Varying a nanobody against a RelE/ParE family toxin

The target is a RelE/ParE family toxin from a type II toxin-antitoxin system. The site spans two helices and a neighboring strand, with hydrophobic side chains flanked by charged ones.

Target sequence: MAEYHLEIGRSAERELENLEPRLGRRILASIETLASVPRPRQARKLVGSANSFRLRIGQYRVLYQVDDNTRIVTVVAIGHRRDIYR

Starting nanobody: QVQLQESGGGLVQPGGSLRLSCAASGFAFGFFNVGWVRQAPGEGREWVSAITALKGSTYYADSVKGRFTIARDNVKNTLYLLMDSLKSDDTAVYYCARLRLFARLRLENVSYWGQGTQVTVSS

Structure prediction before any mutation:
């Protein structure tokens, strides 16, 4: 069974780089597990979306999309819970 | 701004040793997979070695296994390549390279390059 390939959007990458190092590494590690388990139990599917999901990591949220046909997980946004949904 | 600055290259006899350094600045070095790519005269670029950010897992090209050692220091934001038992075939410009986050170890996925340092192995 092939693992999923991970991708990250430019704004999400910039947001990750701006985080405190320990939090940033924790978020990086959590994203890496999505390659094996793209829909972990703690992930929530976003309302009104077929393939968009949210992980909660402390006060931060990781928004990502899963494409089962191409086996790609794309991280589209990372941000503090107050800021990420507007 | 992102900077990668290599040093430690030079002229060495076959069987000799060199240590290359790459000083990184302008980004969160500890988040990125990084490595060394070399280009011999008249040749394309090829990966020599790489090391991951989180687990410190290493990759080595078959041609350098057992002779080269990659290491990173996330406190000093520095990447190293310890080269032992150098051969004439190791003559090349060596580049420090930073990969895009989560990207596979491929040249197209390098987000930033250093300027390179020349290693020359000659008798």
């Amino acid at each position: 069974m092939a693992e999923y390939h991970l991708e990250i959007g430019r704004s999400a990458e910039r947001e990750l780089e701006n985080l405190e190092p320990r939090l940033g590494r924790r978020i990086l590690a959590s994203i890496e597990t999505l390659a094996s388990v793209p829909r972990p139990r703690q992930a929530r599917k976003l309302v009104g979306s077929a393939n968009s999901f949210r992980l909660r990591i402390g006060q931060y949220r990781v928004l990502y999309q899963v494409d089962d046909n191409t086996r790609i997980v794309t991280v589209v946004a990372i941000g503090h819970r107050r800021d990420i949904y507007r | 701004q992102v900077q990668l600055q290599e040093s430690g290259g030079g002229l060495v006899q076959p069987g000799g040793s060199l240590r290359l350094s790459c000083a990184a600045s302008g980004f969160a070095f500890g988040f990125f997979n990084v490595g060394w790519v070399r280009q011999a005269p008249g040749e394309g670029r090829e990966w020599v070695s790489a090391i991951t950010a989180l687990k410190g897992s290493t990759y080595y090209a078959d041609s350098v296994k057992g002779r080269f050692t990659i290491a990173r220091d996330n406190v000093k934001n520095t990447l190293y390549l310890l080269m032992d038992s150098l051969k004439s075939d190791d003559t090349a410009v060596y580049y420090c390279a930073r990969l895009r986050l989560f990207a596979r170890l491929r040249l197209e996925n390098v987000s930033y390059w250093g300027q390179g340092t020349q290693v020359t192995v000659s008798s």

Residues are numbered sequentially along each chain, not by an antibody scheme. At the start, the binder's CDR1 and CDR2 loops lie along the target from E17 to E32, while CDR3 reaches both helices and the strand around target I8. Each round makes one change to the parent sequence, meaning the best design so far. All structures and binding effects here are model predictions, so experiments might show something different.

Round 1. L101R puts a positive charge in place of a CDR3 leucine that rests against target I8 and E13. This variant is predicted to bind less tightly than the parent sequence. It has no reliable pose, so its contacts are unknown, but a charged group probably makes a poor neighbor for the target's hydrophobic I8.

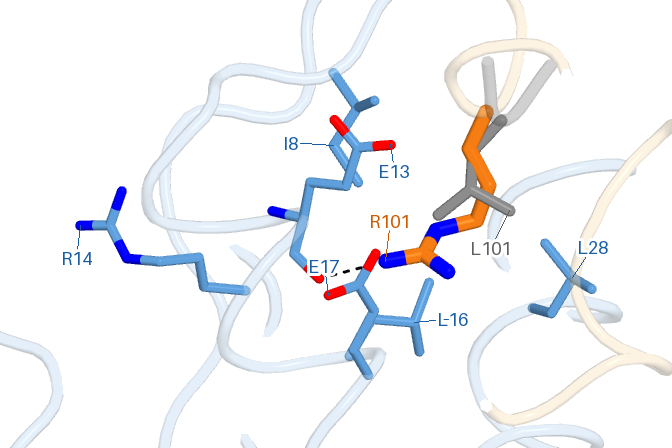
L101R, with the old side chain in gray, the new one in orange, and target residues including I8 and E13 in blue. Each close-up shows one of several predicted models, with close polar atoms joined by dashes; a bond that most other predictions lack is treated as absent in the text.

Round 2. L101Y tries an aromatic ring at the same spot beside target I8 and E13. With this change, the complex is expected to form less readily. Again the pose is uncertain. Arginine and tyrosine are both larger and more polar than leucine, and either property could be the problem.

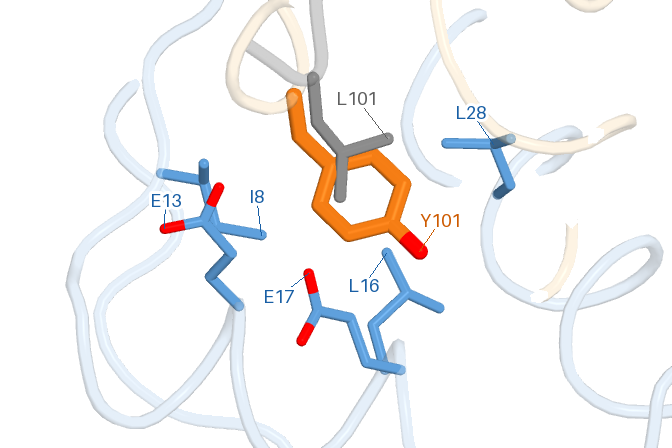
L101Y near target I8, E13 and L28.

Round 3. F102M replaces the CDR3 phenylalanine that sits among target L6, I8, L28, I31 and E32. The modelled interface is likely worse than that of the parent sequence. No dependable pose emerges, though a flexible methionine may fill this mostly hydrophobic patch less well than a flat, rigid ring.

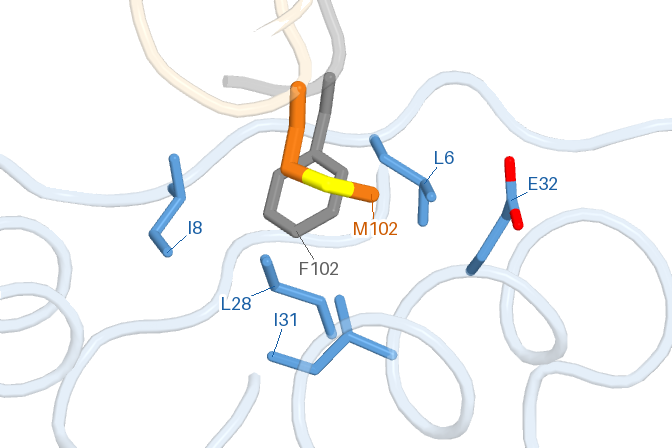
F102M among target L6, I8, L28, I31 and E32.

Round 4. R104Y changes a CDR3 arginine that leans on target H5. Predicted affinity is about the same, and the parent sequence keeps R104. Tyrosine holds that contact and adds a hydrogen bond to the histidine, which may be worth little at the edge of the site, where water can compete.

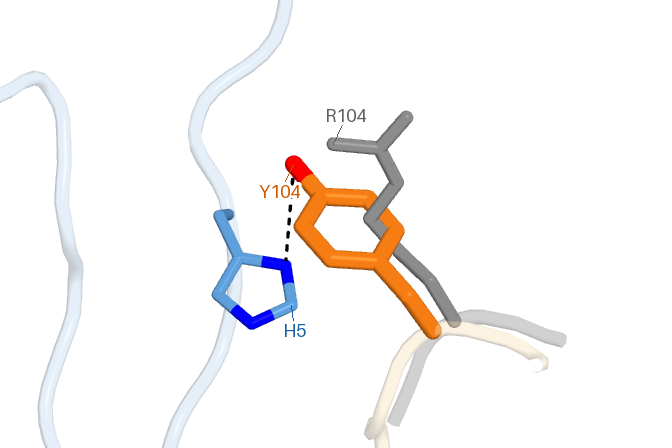
R104Y beside target H5.

Round 5. F31L shrinks a CDR1 side chain that touches target E17, P21, G24, R25 and L28. The variant is predicted to bind far more tightly and becomes the parent sequence. Leucine settles against target L16, G24, R25 and L28. Binder A28 now meets target E17 and forms a backbone-to-backbone hydrogen bond with it, and binder F32 reaches target E13, although binder F102 loses target E32. The smaller side chain probably lets the whole loop sit closer.

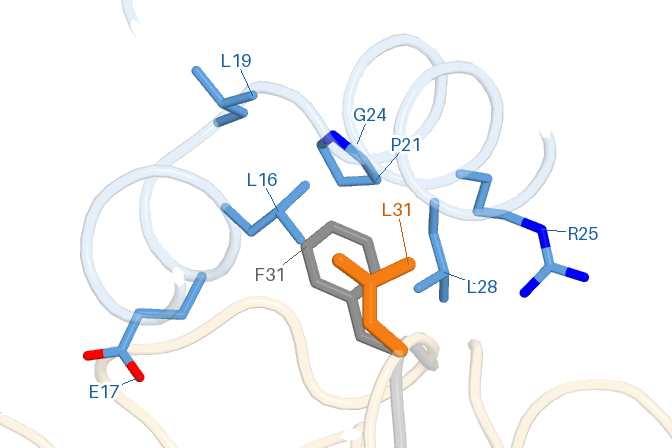
F31L with target L16, E17, P21, G24, R25 and L28.

Round 6. F32N puts a small amide in place of the CDR1 ring lying across target E13 and E17. The complex is predicted to form less readily. Asparagine only grazes E17, and binder A28 loses its hold on that residue. New contacts from binder L31 and L54 apparently cannot make up for the ring's broad surface.

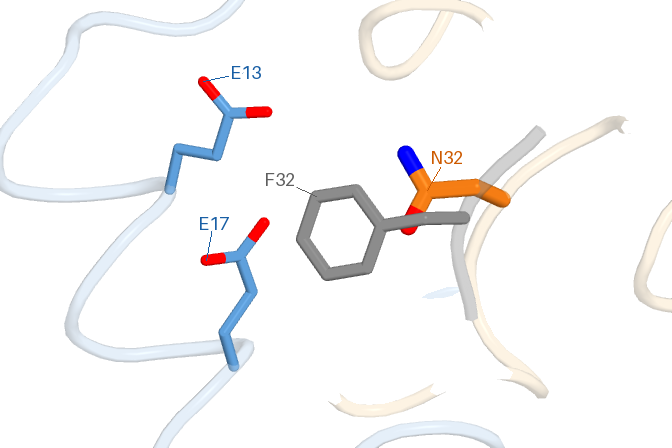
F32N beside target E13 and E17.

Round 7. R98L swaps the CDR3 arginine that forms a salt bridge with target E17 for leucine. The computed interface is likely poorer than that of the parent sequence. Leucine makes no lasting contact with the target, presumably because it has neither the reach nor the charge.

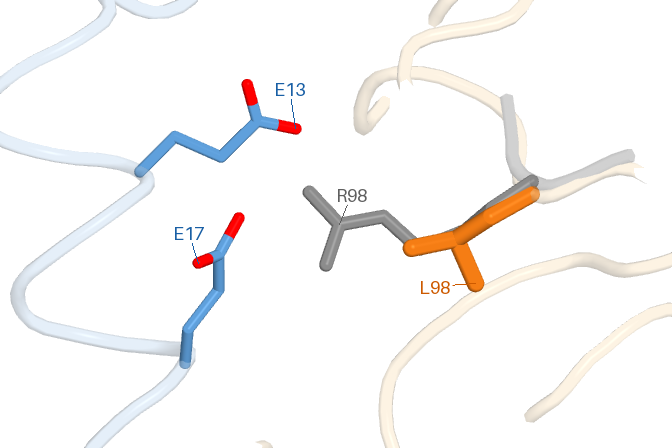
R98L with target E13 and E17.

Round 8. R98Y offers target E17 a tyrosine in place of the same salt-bridging arginine. Predicted affinity falls. Tyrosine could in principle donate a hydrogen bond, yet it finds no steady partner on the target, which suggests that the positive charge matters.

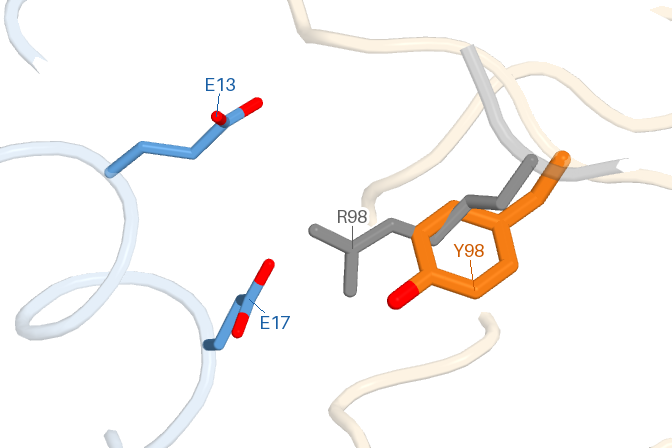
R98Y with target E13 and E17.

Round 9. G30P places proline at a CDR1 glycine whose backbone hydrogen bonds to target R25. The variant is predicted to bind about as tightly as the parent sequence and is not carried forward. Proline keeps the bond and touches target P21 and R25, while binder L31, A53 and L54 also gain contacts. The contacts alone do not explain the lack of benefit.

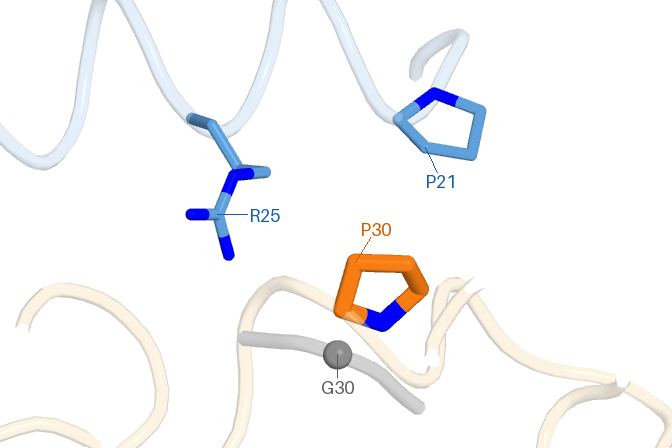
G30P beside target P21 and R25.

Round 10. L31Y puts tyrosine where the binder's leucine nestles against target L16, G24, R25 and L28. The complex is expected to form far less readily. Tyrosine spreads over target L16, E17, P21, G24 and R25 and hydrogen bonds to the backbone of target L19, but it leaves target L28, and binder A28 parts from E17. As with phenylalanine, a ring here seems to prop the loop away.

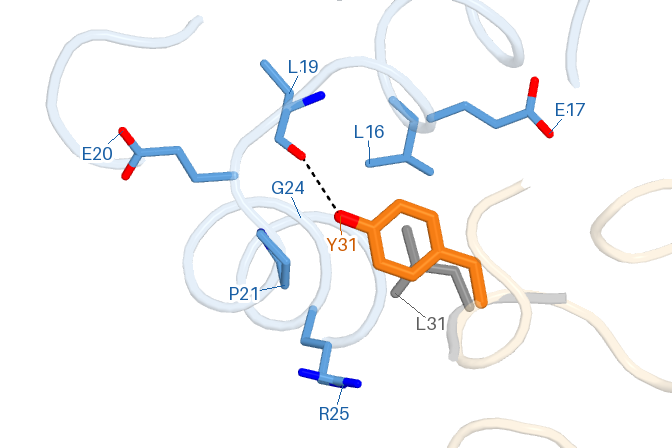
L31Y among target L16, E17, L19, P21, G24 and R25.

Round 11. L31Q exchanges that leucine, in its niche between target L16 and L28, for a polar side chain of similar size. The modelled interface is likely worse. Glutamine still touches target L16, G24 and L28 and hydrogen bonds to the L16 backbone, but loses target R25. The bond probably does not repay the cost of taking an amide out of water.

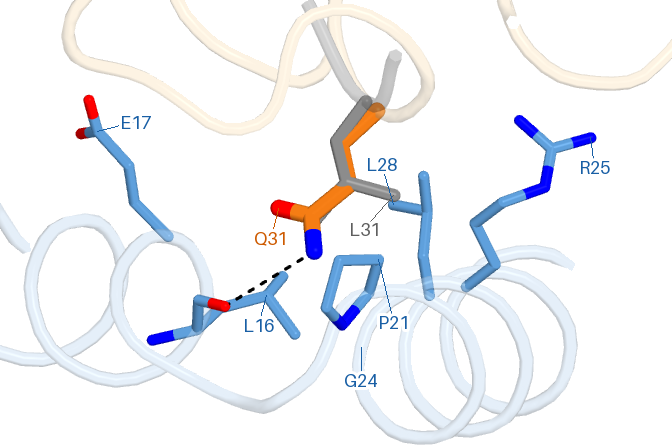
L31Q among target L16, G24, R25 and L28.

Round 12. R98E reverses the charge of the binder residue paired with target E17. Predicted affinity drops sharply, and no trustworthy pose remains. Repulsion from target E17 and nearby E13 would explain why glutamate costs more than either neutral replacement.

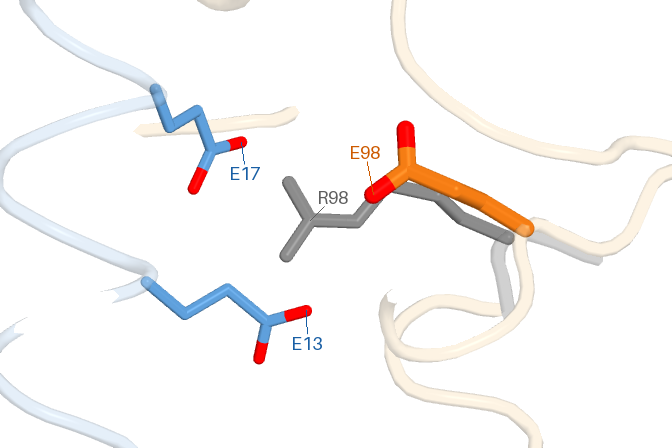
R98E with target E13 and E17.

Round 13. F102Y adds a hydroxyl to the binder ring seated on target L6, I8, L28 and I31. This variant is predicted to bind less tightly than the parent sequence. Tyrosine keeps all those neighbors and adds target E7, so lost contacts are not the explanation. The hydroxyl may be costly to bury in such oily surroundings.

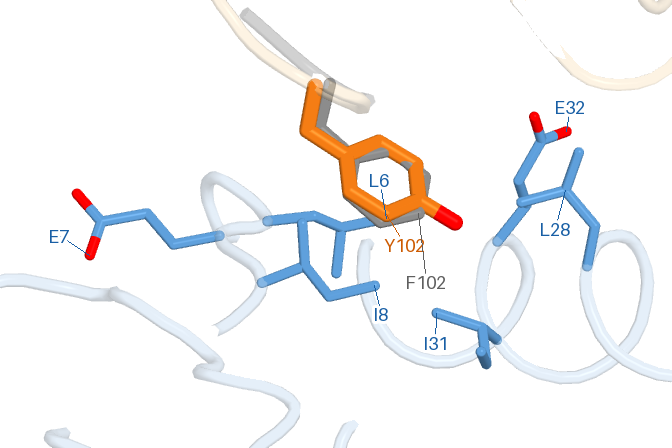
F102Y among target L6, E7, I8, L28 and I31.

Round 14. F32V substitutes a short, branched side chain for the binder ring covering target E13 and E17. In the prediction, the complex forms much less readily. Valine has no stable contact with the target, and E17 loses both its backbone hydrogen bond to binder A28 and its salt bridge to binder R98. Together with F32N, this suggests that the ring's size helps hold neighboring interactions in place.

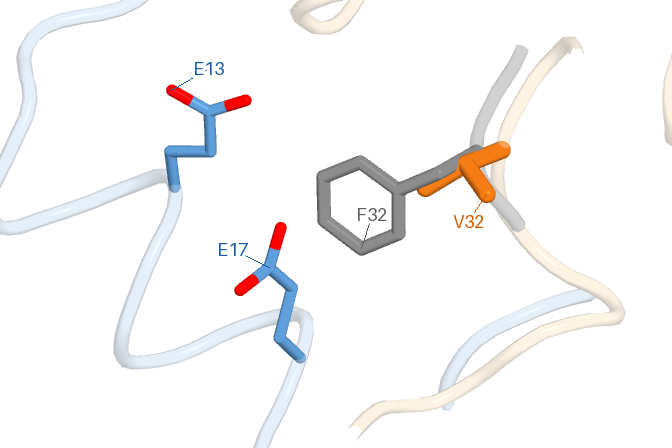
F32V beside target E13 and E17.

Round 15. L31D brings a negative charge to the leucine position facing target L16, G24, R25 and L28. The computed interface is likely weaker. Aspartate retains only L28, while binder A28 lets go of target E17 and binder F32 of target E13. A short carboxylate seems ill suited to this hydrophobic niche, even with an arginine nearby.

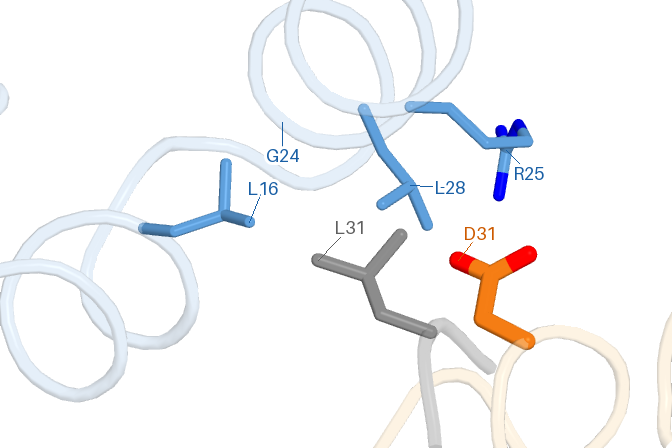
L31D among target L16, G24, R25 and L28.

Round 16. G30E adds an acidic side chain where the binder's glycine meets target R25 through its backbone alone. Predicted affinity improves, and the change joins F31L in the parent sequence. Glutamate lies against target P21 and R25 and forms a salt bridge with the arginine. Proline touches the same residues without a gain, so the charge pairing is the likely cause.

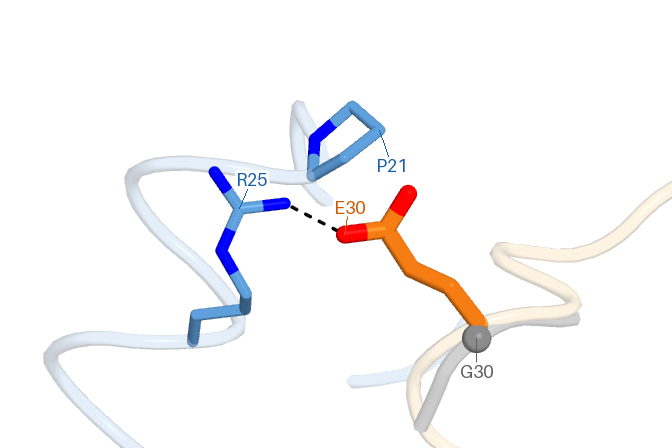
G30E beside target P21 and R25.

Round 17. F102Y is tried on the updated parent sequence, where the phenylalanine contacts target L6, E7, I8, L28 and I31. The variant is predicted to bind far less tightly. This time tyrosine loses target L28 while keeping the rest. Both tyrosine results fit a patch that disfavors a polar tip, and the missing contact may account for the larger penalty here.

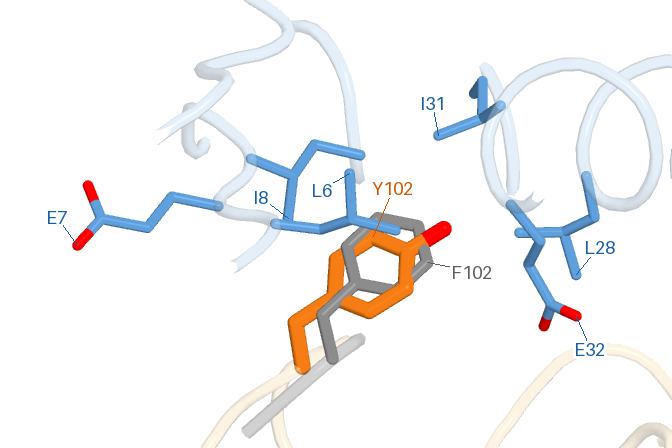
F102Y in the binder carrying E30, with target L6, E7, I8, L28 and I31.

Round 18. F29I changes a CDR1 phenylalanine that has no consistent contact with the target. The complex is predicted to form more readily, and the change is kept. Isoleucine also stays off the target, but its neighbors shift. Binder A28 trades target E17, hydrogen bond included, for target P21, binder E30 leaves P21, and binder L54 gains target R25. The effect may come through loop shape, although the contacts do not settle this.

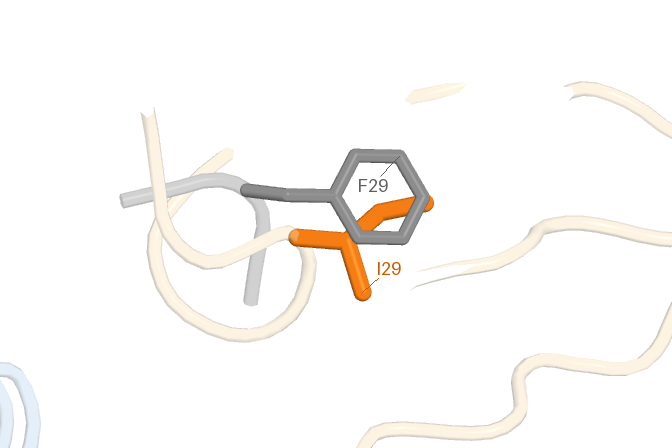
F29I, with no target residue close enough to be drawn.

The best design overall carries F29I, G30E and F31L, all in CDR1. It is predicted to bind far better than the starting nanobody, and its interface is modelled with confidence.

Final sequence: QVQLQESGGGLVQPGGSLRLSCAASGFAIELFNVGWVRQAPGEGREWVSAITALKGSTYYADSVKGRFTIARDNVKNTLYLLMDSLKSDDTAVYYCARLRLFARLRLENVSYWGQGTQVTVSS

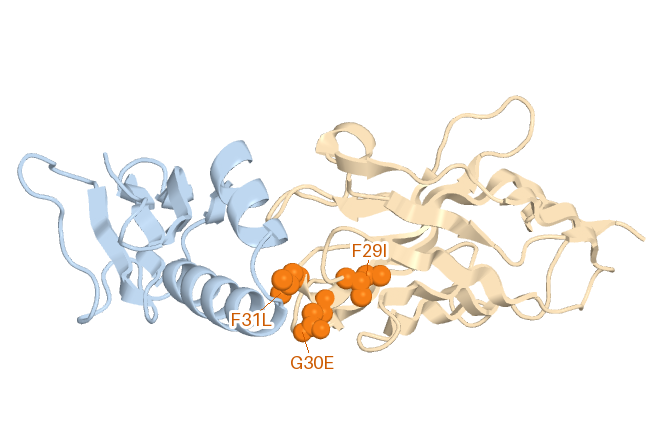
The final complex, with the target in pale blue, the binder in pale orange, and the side chains changed by F29I, G30E and F31L as orange spheres.

For this target, the predictions favor well-fitted hydrophobic side chains around target I8 and L28. On the binder, that means leucine at 31, leucine at 101 and phenylalanine at 102. Rings and polar side chains fare worse at 31, as do arginine and tyrosine at 101, and methionine and tyrosine at 102. Binder position 32 prefers phenylalanine, lying across target E13 and E17, to the smaller residues tried, while isoleucine at 29 appears to help indirectly.

Around that core, the predictions favor opposite charges: binder R98 against target E17, and binder E30 against target R25. Binder R100 pairs with target E13 and binder L54 rests on the helix bearing R25, though neither is varied here. The changes to avoid most are an acid at 98, valine at 32, and tyrosine at 31 or 102. In these models, an extra hydrogen bond counts for less than a side chain whose size and polarity suit its place.